# Editing a nanobody against a DUF3293 protein

A strand tyrosine marked the binding site on the target, a DUF3293 domain-containing protein from Thioalkalivibrio. It both hydrogen-bonded to the starting nanobody's CDR3 backbone and lay against one of that loop's side chains. All structures and outcomes described here came from computation, and none from measurement.

Target sequence: MYAAAHYRVQLPPGPTGSLHTAATTLDLRIGEPHAELARQLSARGHARITLITAHNPFSRPSGATENARRQEQLRATITSAGRPAWPATSGDPDGEWPEEPGFGIPDLPPAIRDHWLEKFEQNAVVECEPPRAPELVWHPRLRSGPGP

Starting nanobody: QVQLQESGGGLVQPGSSLRLSCAASGFTFSDYPMHWVRQAPGKGPEWVSIIAVNGNFANYATSVKGRFSISRDNPSKTLYLQMNSLRPEDSAVYYCARVREEEAPLSLAPVPFYYRGQGTQVTVSS

Predicted complex (target, then binder):
């Protein structure tokens, strides 16, 4: 029996003037709606968050040096596109696998998300648009071909 | 409930070919990418291959690329792995696998967090 994974994201302080937008850390779980995430995103003017990593392309375990290089490349790609790269991790509460770093990106358009899944060779992202629960969104080439 | 059953393993000589099969039930097979993973005695699991839901895209571990071919038949809910030019280091129990969304890291590694069957033994010895 496997323990459920948690996806942790650190939200920076919001725009000036509000104590309700202090820096905070939120734990997300796939399939579990998250009311506090909804409030914290809305307070920052956001409707959605996408969690992505560049580690272990196509789920192949890679060495720490290569993963660190890929992660920095991802961070630079996010910020060069003018978007925040909020620190994130995915973890197993029972410690059966090492925590894996990622980034939280508010309001990432689906076309850019899919492009970055291809560029960084990732099978999926975790995405949440409250009040819907967090869910996996698969790499476009792993999904059925027809789009909308 | 998700059920996966692997078959087709055996004892073969180096350079031989084998074709593994995996029968799936308990979920909508055509909605999920499928994986092959393997585990040699005393080793951690090793990802081998992935195939897209419609079968039009596949990827492979570097160690098997060019020798192994993954395929699927969605009407029969069956996943395949054609293994050519087998080497002693390919000896392992082979599992077909489907991700368990709620129990995986962002990269969807490591393998133990997938639904998988009992596996089928492949032994390549001179």
């Amino acid at each position: 029996m496997y323990a459920a994974a948690h996806y942790r994201v650190q939200l920076p302080p919001g725009p000036t003037g509000s104590l309700h937008t202090a820096a905070t850390t939120l734990d997300l779980r796939i399939g579990e709606p998250h009311a506090e995430l909804a409030r914290q995103l809305s307070a920052r003017g956001h409707a959605r968050i996408t969690l992505i990593t560049a580690h272990n392309p196509f789920s192949r375990p890679s060495g720490a040096t290569e993963n660190a290089r890929r992660q920095e490349q991802l961070r630079a790609t996010i910020t060069s596109a003018g978007r925040p790269a909020w620190p994130a991790t995915s973890g197993d509460p029972d410690g059966e696998w090492p925590e894996e770093p990622g980034f939280g990106i508010p309001d990432l358009p689906p076309a850019i998300r899919d492009h970055w899944l291809e560029k960084f060779e990732q099978n999926a992202v975790v995405e949440c648009e409250p009040p819907r629960a967090p869910e996996l969104v698969w790499h476009p080439r792993l999904r059925s071909g027809p789009g909308p | 409930q998700v059920q996966l059953q692997e078959s087709g393993g055996g004892l073969v000589q180096p350079g031989s070919s084998l074709r593994l099969s995996c029968a799936a039930s308990g979920f909508t097979f055509s909605d999920y990418p499928m994986h092959w993973v393997r585990q040699a005695p005393g080793k951690g699991p090793e990802w081998v291959s992935i195939i897209a839901v419609n079968g039009n895209f596949a990827n492979y571990a570097t160690s098997v690329k060019g020798r192994f071919s993954i395929s699927r038949d969605n009407p029969s809910k069956t996943l395949y792995l054609q293994m050519n030019s087998l080497r002693p280091e390919d000896s392992a129990v082979y599992y077909c696998a489907r991700v368990r969304e709620e129990e995986a890291p962002l990269s969807l590694a490591p393998v133990p967090f997938y639904y998988r069957g009992q596996g089928t033994q492949v032994t390549v010895s001179s």

Residues are numbered sequentially along each chain, not by an antibody scheme. Each variant was made from the best design so far, called the template, and compared with it.

1. E102D and L106W were checked together in silico and looked like a downgrade. In the template's CDR3, Glu102 made a backbone hydrogen bond to target Ala5, while Leu106 sat in a pocket of target Tyr7, Leu51, Thr53 and Val126. The variant could not be placed reliably. Tryptophan may have been too large for the pocket, but the effects of the two edits were not separated.

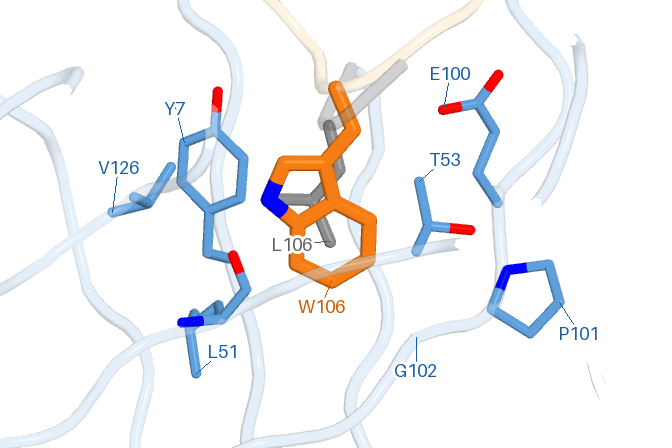
L106W, with the old side chain in gray, the new one in orange, and target residues including Tyr7, Leu51, Thr53 and Val126 in blue. Only one of the repeated predictions is pictured each time, with dashes for its possible hydrogen bonds; the description keeps to bonds found in a majority of the models.

2. As long as L106K was included, the binder was predicted to underperform the template. Leucine had given the pocket a compact hydrocarbon side chain, and with lysine no dependable binding arrangement emerged. A likely reason was the cost of taking a charged group out of water and into largely nonpolar surroundings.

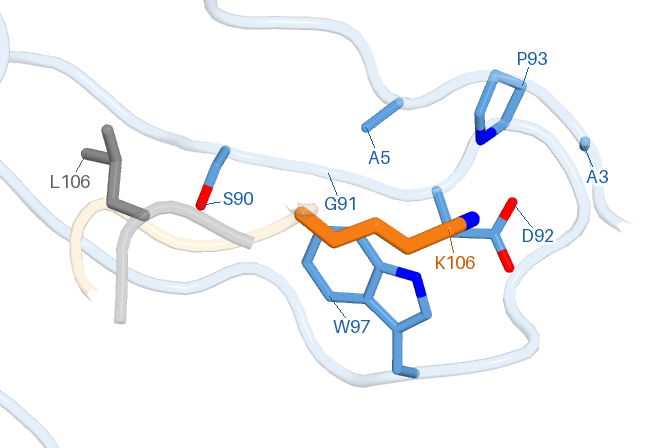
L106K overlaid on the template's pose, with target residues including Ala5, Ser90, Asp92 and Trp97.

3. With E101D in place, predicted binding stayed about level. The binder's Glu101, in CDR3, had touched target Ile30 and Leu136, whereas the shorter aspartate reached only Leu136. Other contacts came and went, including the loss of the backbone bond to target Ala5. Either acidic side chain seemed acceptable, and the template kept glutamate.

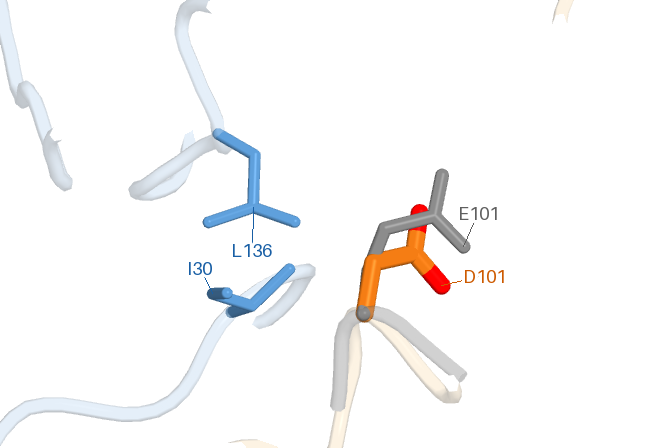
E101D beside target Ile30 and Leu136.

4. For the P110R variant, the computed verdict was an improved binder. This CDR3 position rested against target Trp97 both before and after. Arginine can lay its positive charge over an aromatic ring, and acidic target residues lay nearby, so either feature might have helped. The contacts alone did not explain the gain, since the only changes were losses at target Arg60 and Leu136. P110R was carried forward.

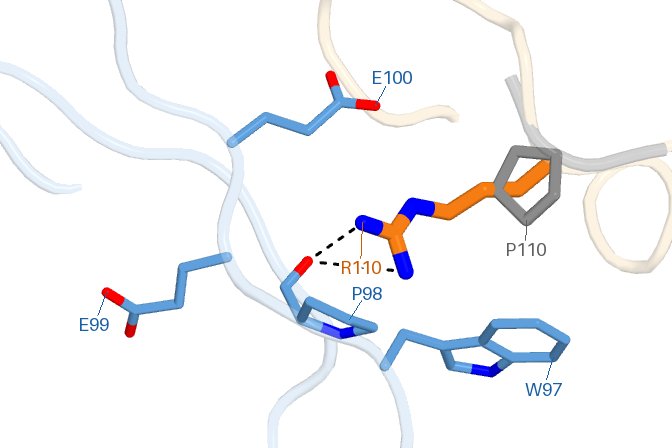
P110R with target Trp97, Pro98, Glu99 and Glu100.

5. An in silico check of E101W suggested a large downgrade. The template's glutamate lay against target Leu136, but the tryptophan variant had no trustworthy pose. Since aspartate had been tolerated, the trouble probably came from added bulk, lost charge or both. A hydrophobic neighbor does not guarantee room for a large ring.

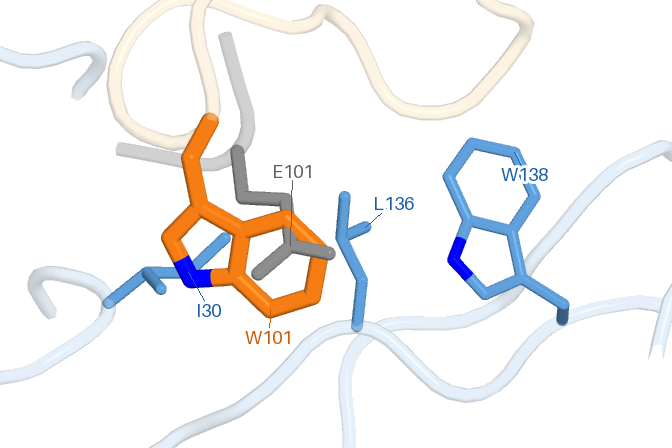
E101W near target Ile30, Leu136 and Trp138.

6. When A52S and N54D were included, the binder was expected to track the template closely. In CDR2, Ser52 kept alanine's contact with target Leu142. The binder's Asp54 still lay against target Ser144, although its hydrogen bond went to the backbone of Gly145 instead of Ser144. These modest changes appeared to exchange like for like, and neither was kept.

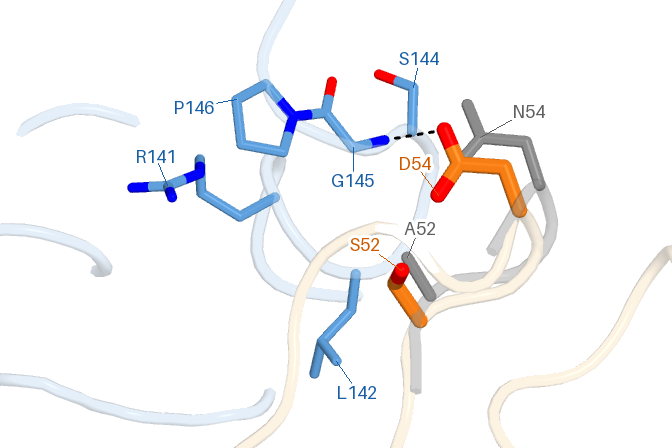
A52S and N54D alongside target Leu142, Ser144 and Gly145.

7. With P112A in place, modelled binding rose. The binder's Pro112, in CDR3, had touched target Tyr2, while alanine made no lasting target contact. Elsewhere, binder Pro105 gained a contact with target Glu100. Removing proline's backbone constraint may have let the loop settle better, which would explain how giving up a contact could help. P112A joined P110R in the template.

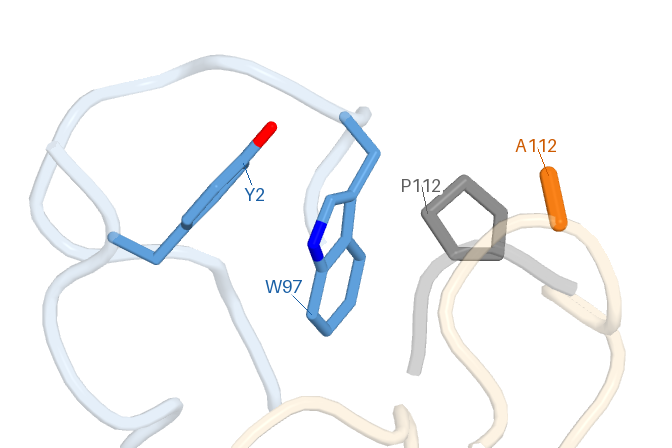
P112A with target Tyr2 and Trp97.

8. The prediction for the L108P variant was an impaired binder. Leu108 in CDR3 had covered target Leu136 and Trp138, whereas proline only grazed target Ser59 and Asn123. Binder Pro33 and Val99 also lost touch with Trp138. New contacts at target Phe58 and Arg143 apparently could not make up for uncovering this hydrophobic patch.

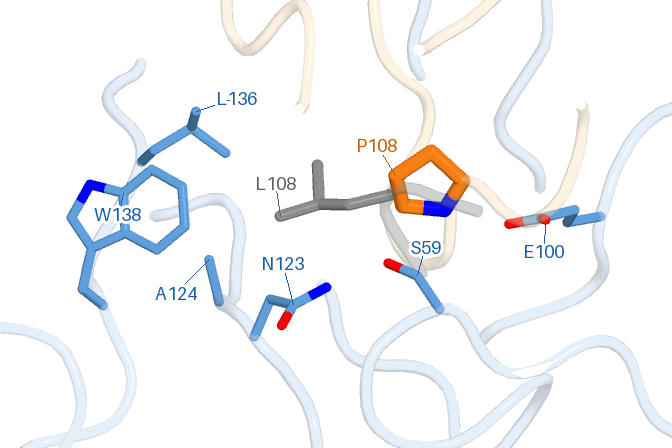
L108P among target Ser59, Asn123, Leu136 and Trp138.

9. Checked in silico, P33A looked like a severe downgrade. The binder's Pro33, in CDR1, had rested on target Trp138, and with alanine the complex could not be modelled with confidence. Proline rings fit well against aromatic faces and also stiffen the backbone, so the edit may have cost both packing and loop shape.

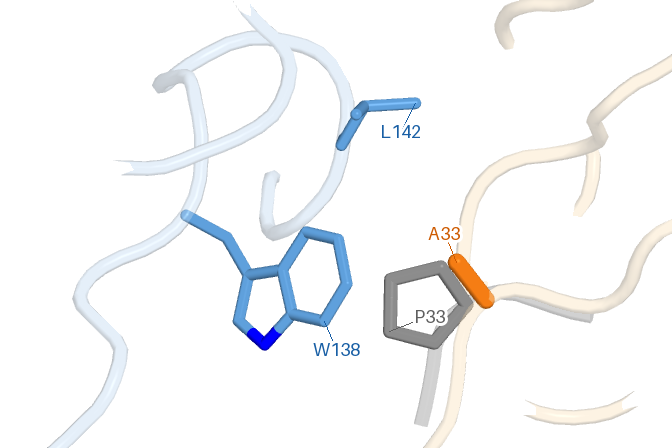
P33A beside target Trp138 and Leu142.

10. As long as it carried N56L and V99I, the binder was predicted to fall short of the template. Its CDR2 residue 56 remained peripheral, brushing target Gly145 instead of Ser144 and Pro146. In CDR3, Ile99 met target Trp138 as valine had. Binder Trp47 gained a contact with target Ser59, while binder Pro105 lost its contact with target Glu100. These small shifts did not reveal which edit was responsible.

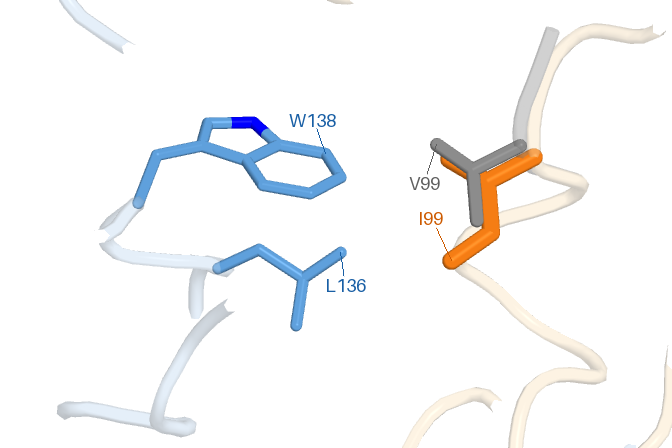
V99I next to target Leu136 and Trp138.

11. With L106F and F113P in place, computed binding fell sharply. Phenylalanine kept leucine's pocket contacts and added target Thr89, while Pro113 in CDR3 kept target Trp97 and added Tyr2. However, the backbone bond to target Ala5 disappeared, as did packing against target Ile30 and Arg60. A larger pocket residue or a new proline could each have distorted the loop. Touching more of the target at the edited positions did not mean a better fit.

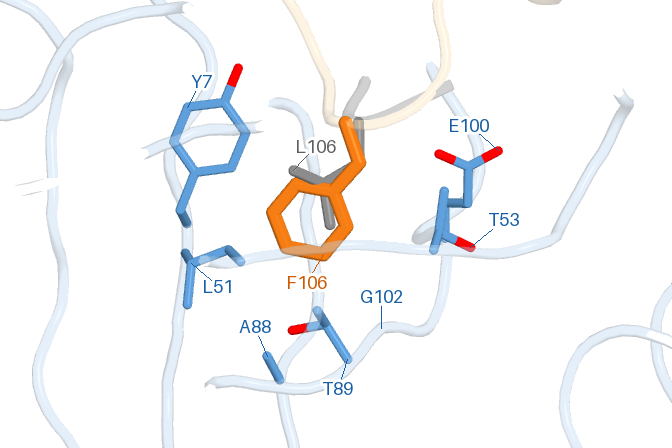
L106F with target residues including Tyr7, Leu51, Thr53 and Thr89.

12. For the R110P variant, the modelled verdict was a weaker binder. Proline still lay on target Trp97, and binder Glu103 even gained a contact with target Ala4. This reversal supported the inference that arginine offered something beyond simple packing, perhaps its charge, and showed that its predicted advantage persisted alongside binder Ala112. Arginine stayed.

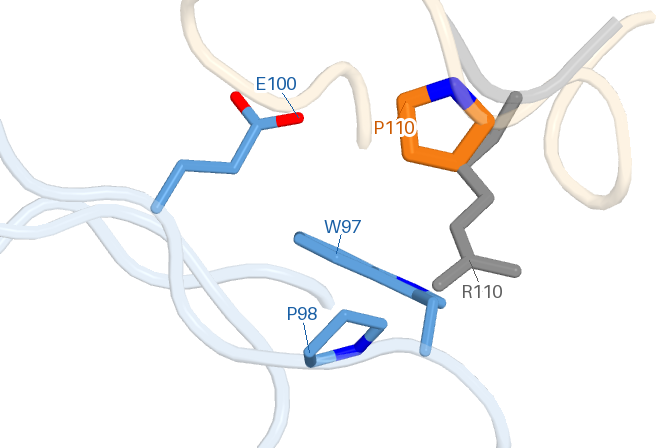
R110P near target Trp97, Pro98 and Glu100.

13. L106A was checked computationally and came out as a major downgrade. The template's leucine touched target Tyr7, Leu51, Thr53, Ser90 and Val126, while its backbone hydrogen-bonded to target Ser90 and Glu100. The alanine variant found no convincing placement. Its methyl group probably left too much of the pocket empty to anchor the loop.

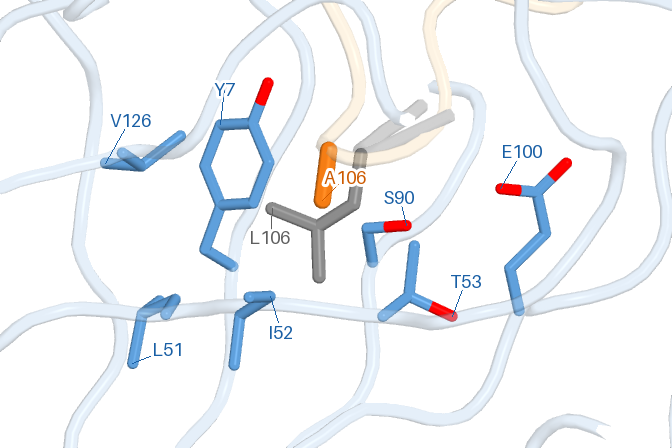
L106A amid target Tyr7, Leu51, Thr53, Ser90 and Val126.

14. When P33F was included, the binder was expected to trail the template by a wide margin. Proline's contact with target Trp138 gave way to an uncertain pose. With both a smaller and a larger replacement faring badly, the position seemed to depend on proline's particular shape or rigidity.

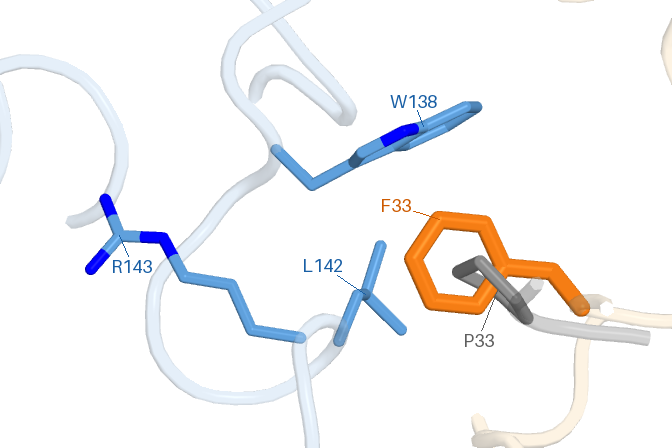
P33F with target Trp138, Leu142 and Arg143.

15. With A52L and L108D in place, predicted binding dropped steeply. Binder Ala52 had sat against target Leu142, and binder Leu108 against target Leu136 and Trp138, but the variant yielded no reliable complex. Leucine may have crowded the first site, and aspartate may have brought an unwelcome charge to the second. Neither edit was tested alone.

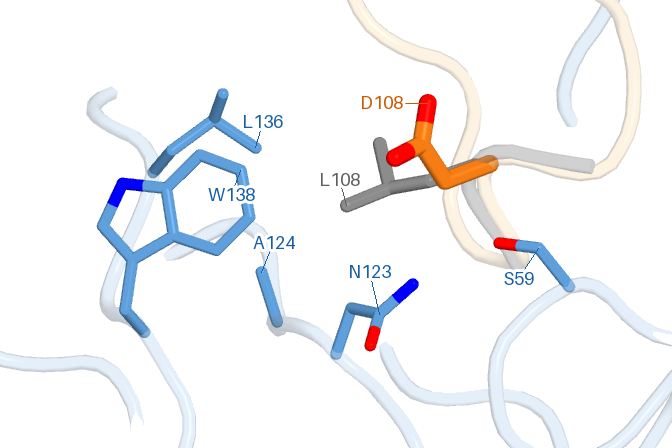
L108D near target Ser59, Asn123, Leu136 and Trp138.

16. The computed verdict on the L106I variant was a greatly impaired binder. Leucine had been seated among target Tyr7, Leu51 and their neighbors, yet its isomer gave no well-defined pose. Isoleucine branches closer to the backbone, which suggested that the pocket selected for shape as well as size and hydrophobicity.

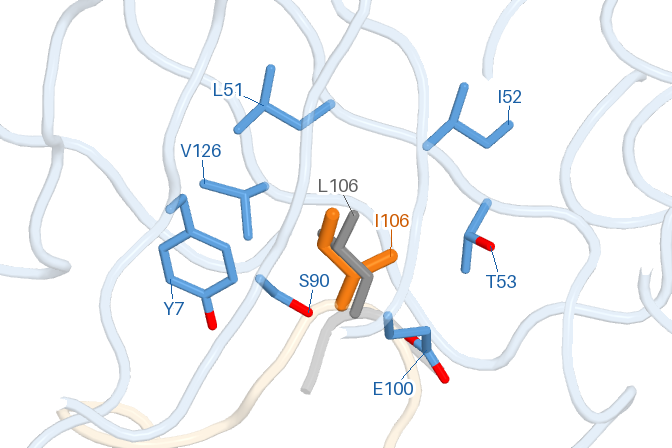
L106I among target Tyr7, Leu51, Thr53, Ser90 and Val126.

17. N56H and P105T, checked together in silico, looked like a large upgrade. In CDR2, Asn56 had only skimmed target Ser144 and Pro146, whereas histidine packed against target Pro148. In CDR3, Pro105 had lain on target Trp97 and Glu100, whereas threonine met target Ser90 and hydrogen-bonded to Glu100. Binder Glu103 also gained a hydrogen bond to target Tyr2. A ring against a proline and a hydroxyl near a carboxylate were both plausible benefits, but the credit could not be divided. Both edits were kept.

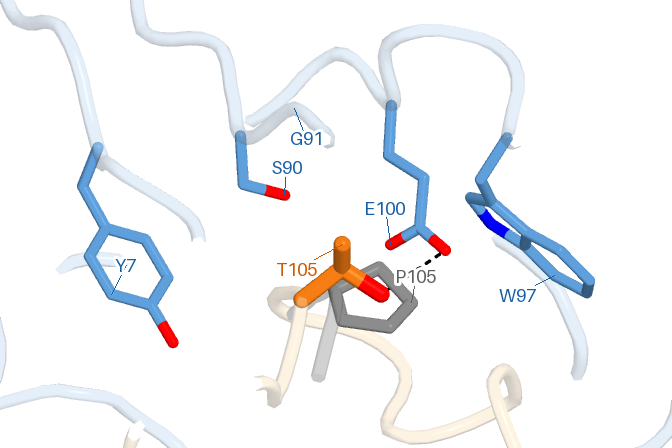
P105T with target residues including Ser90, Trp97 and Glu100.

The best design overall carried N56H, P105T, P110R and P112A. It was predicted to be a far better binder than the starting nanobody, and its interface was modelled with confidence.

Final nanobody: QVQLQESGGGLVQPGSSLRLSCAASGFTFSDYPMHWVRQAPGKGPEWVSIIAVNGHFANYATSVKGRFSISRDNPSKTLYLQMNSLRPEDSAVYYCARVREEEATLSLARVAFYYRGQGTQVTVSS

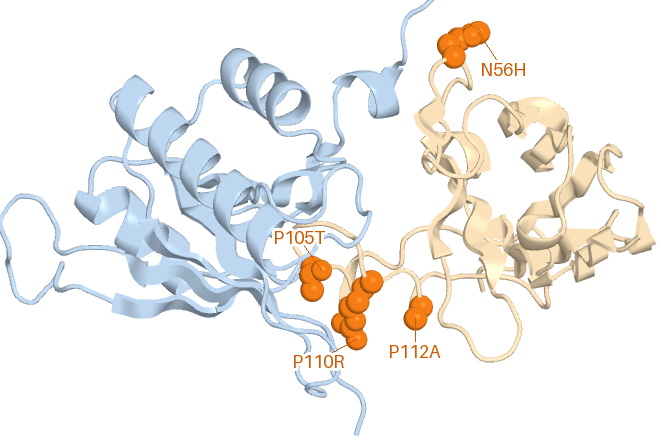
The whole final complex, with the target in pale blue, the binder in pale orange and the side chains changed by N56H, P105T, P110R and P112A as orange spheres.

The predictions favored a binder anchored by Leu106 in the pocket of target Tyr7, Leu51, Thr53, Ser90 and Val126, with the surrounding CDR3 backbone and Ser107 supplying hydrogen bonds. They also favored nonpolar cover for target Leu136 and Trp138, provided by binder Pro33, Val99 and Leu108. In CDR2, a small residue at position 52 suited target Leu142.

Around that core, the preferred binder residues were arginine at 110 against target Trp97, alanine rather than proline at 112, and either acidic residue at 101. Histidine at 56 and threonine at 105 were favored as a pair, reaching target Pro148 and Glu100 respectively. The predictions argued against replacing binder Leu106, even with isoleucine, and against exchanging Pro33, putting tryptophan at 101 or giving up the leucine at 108.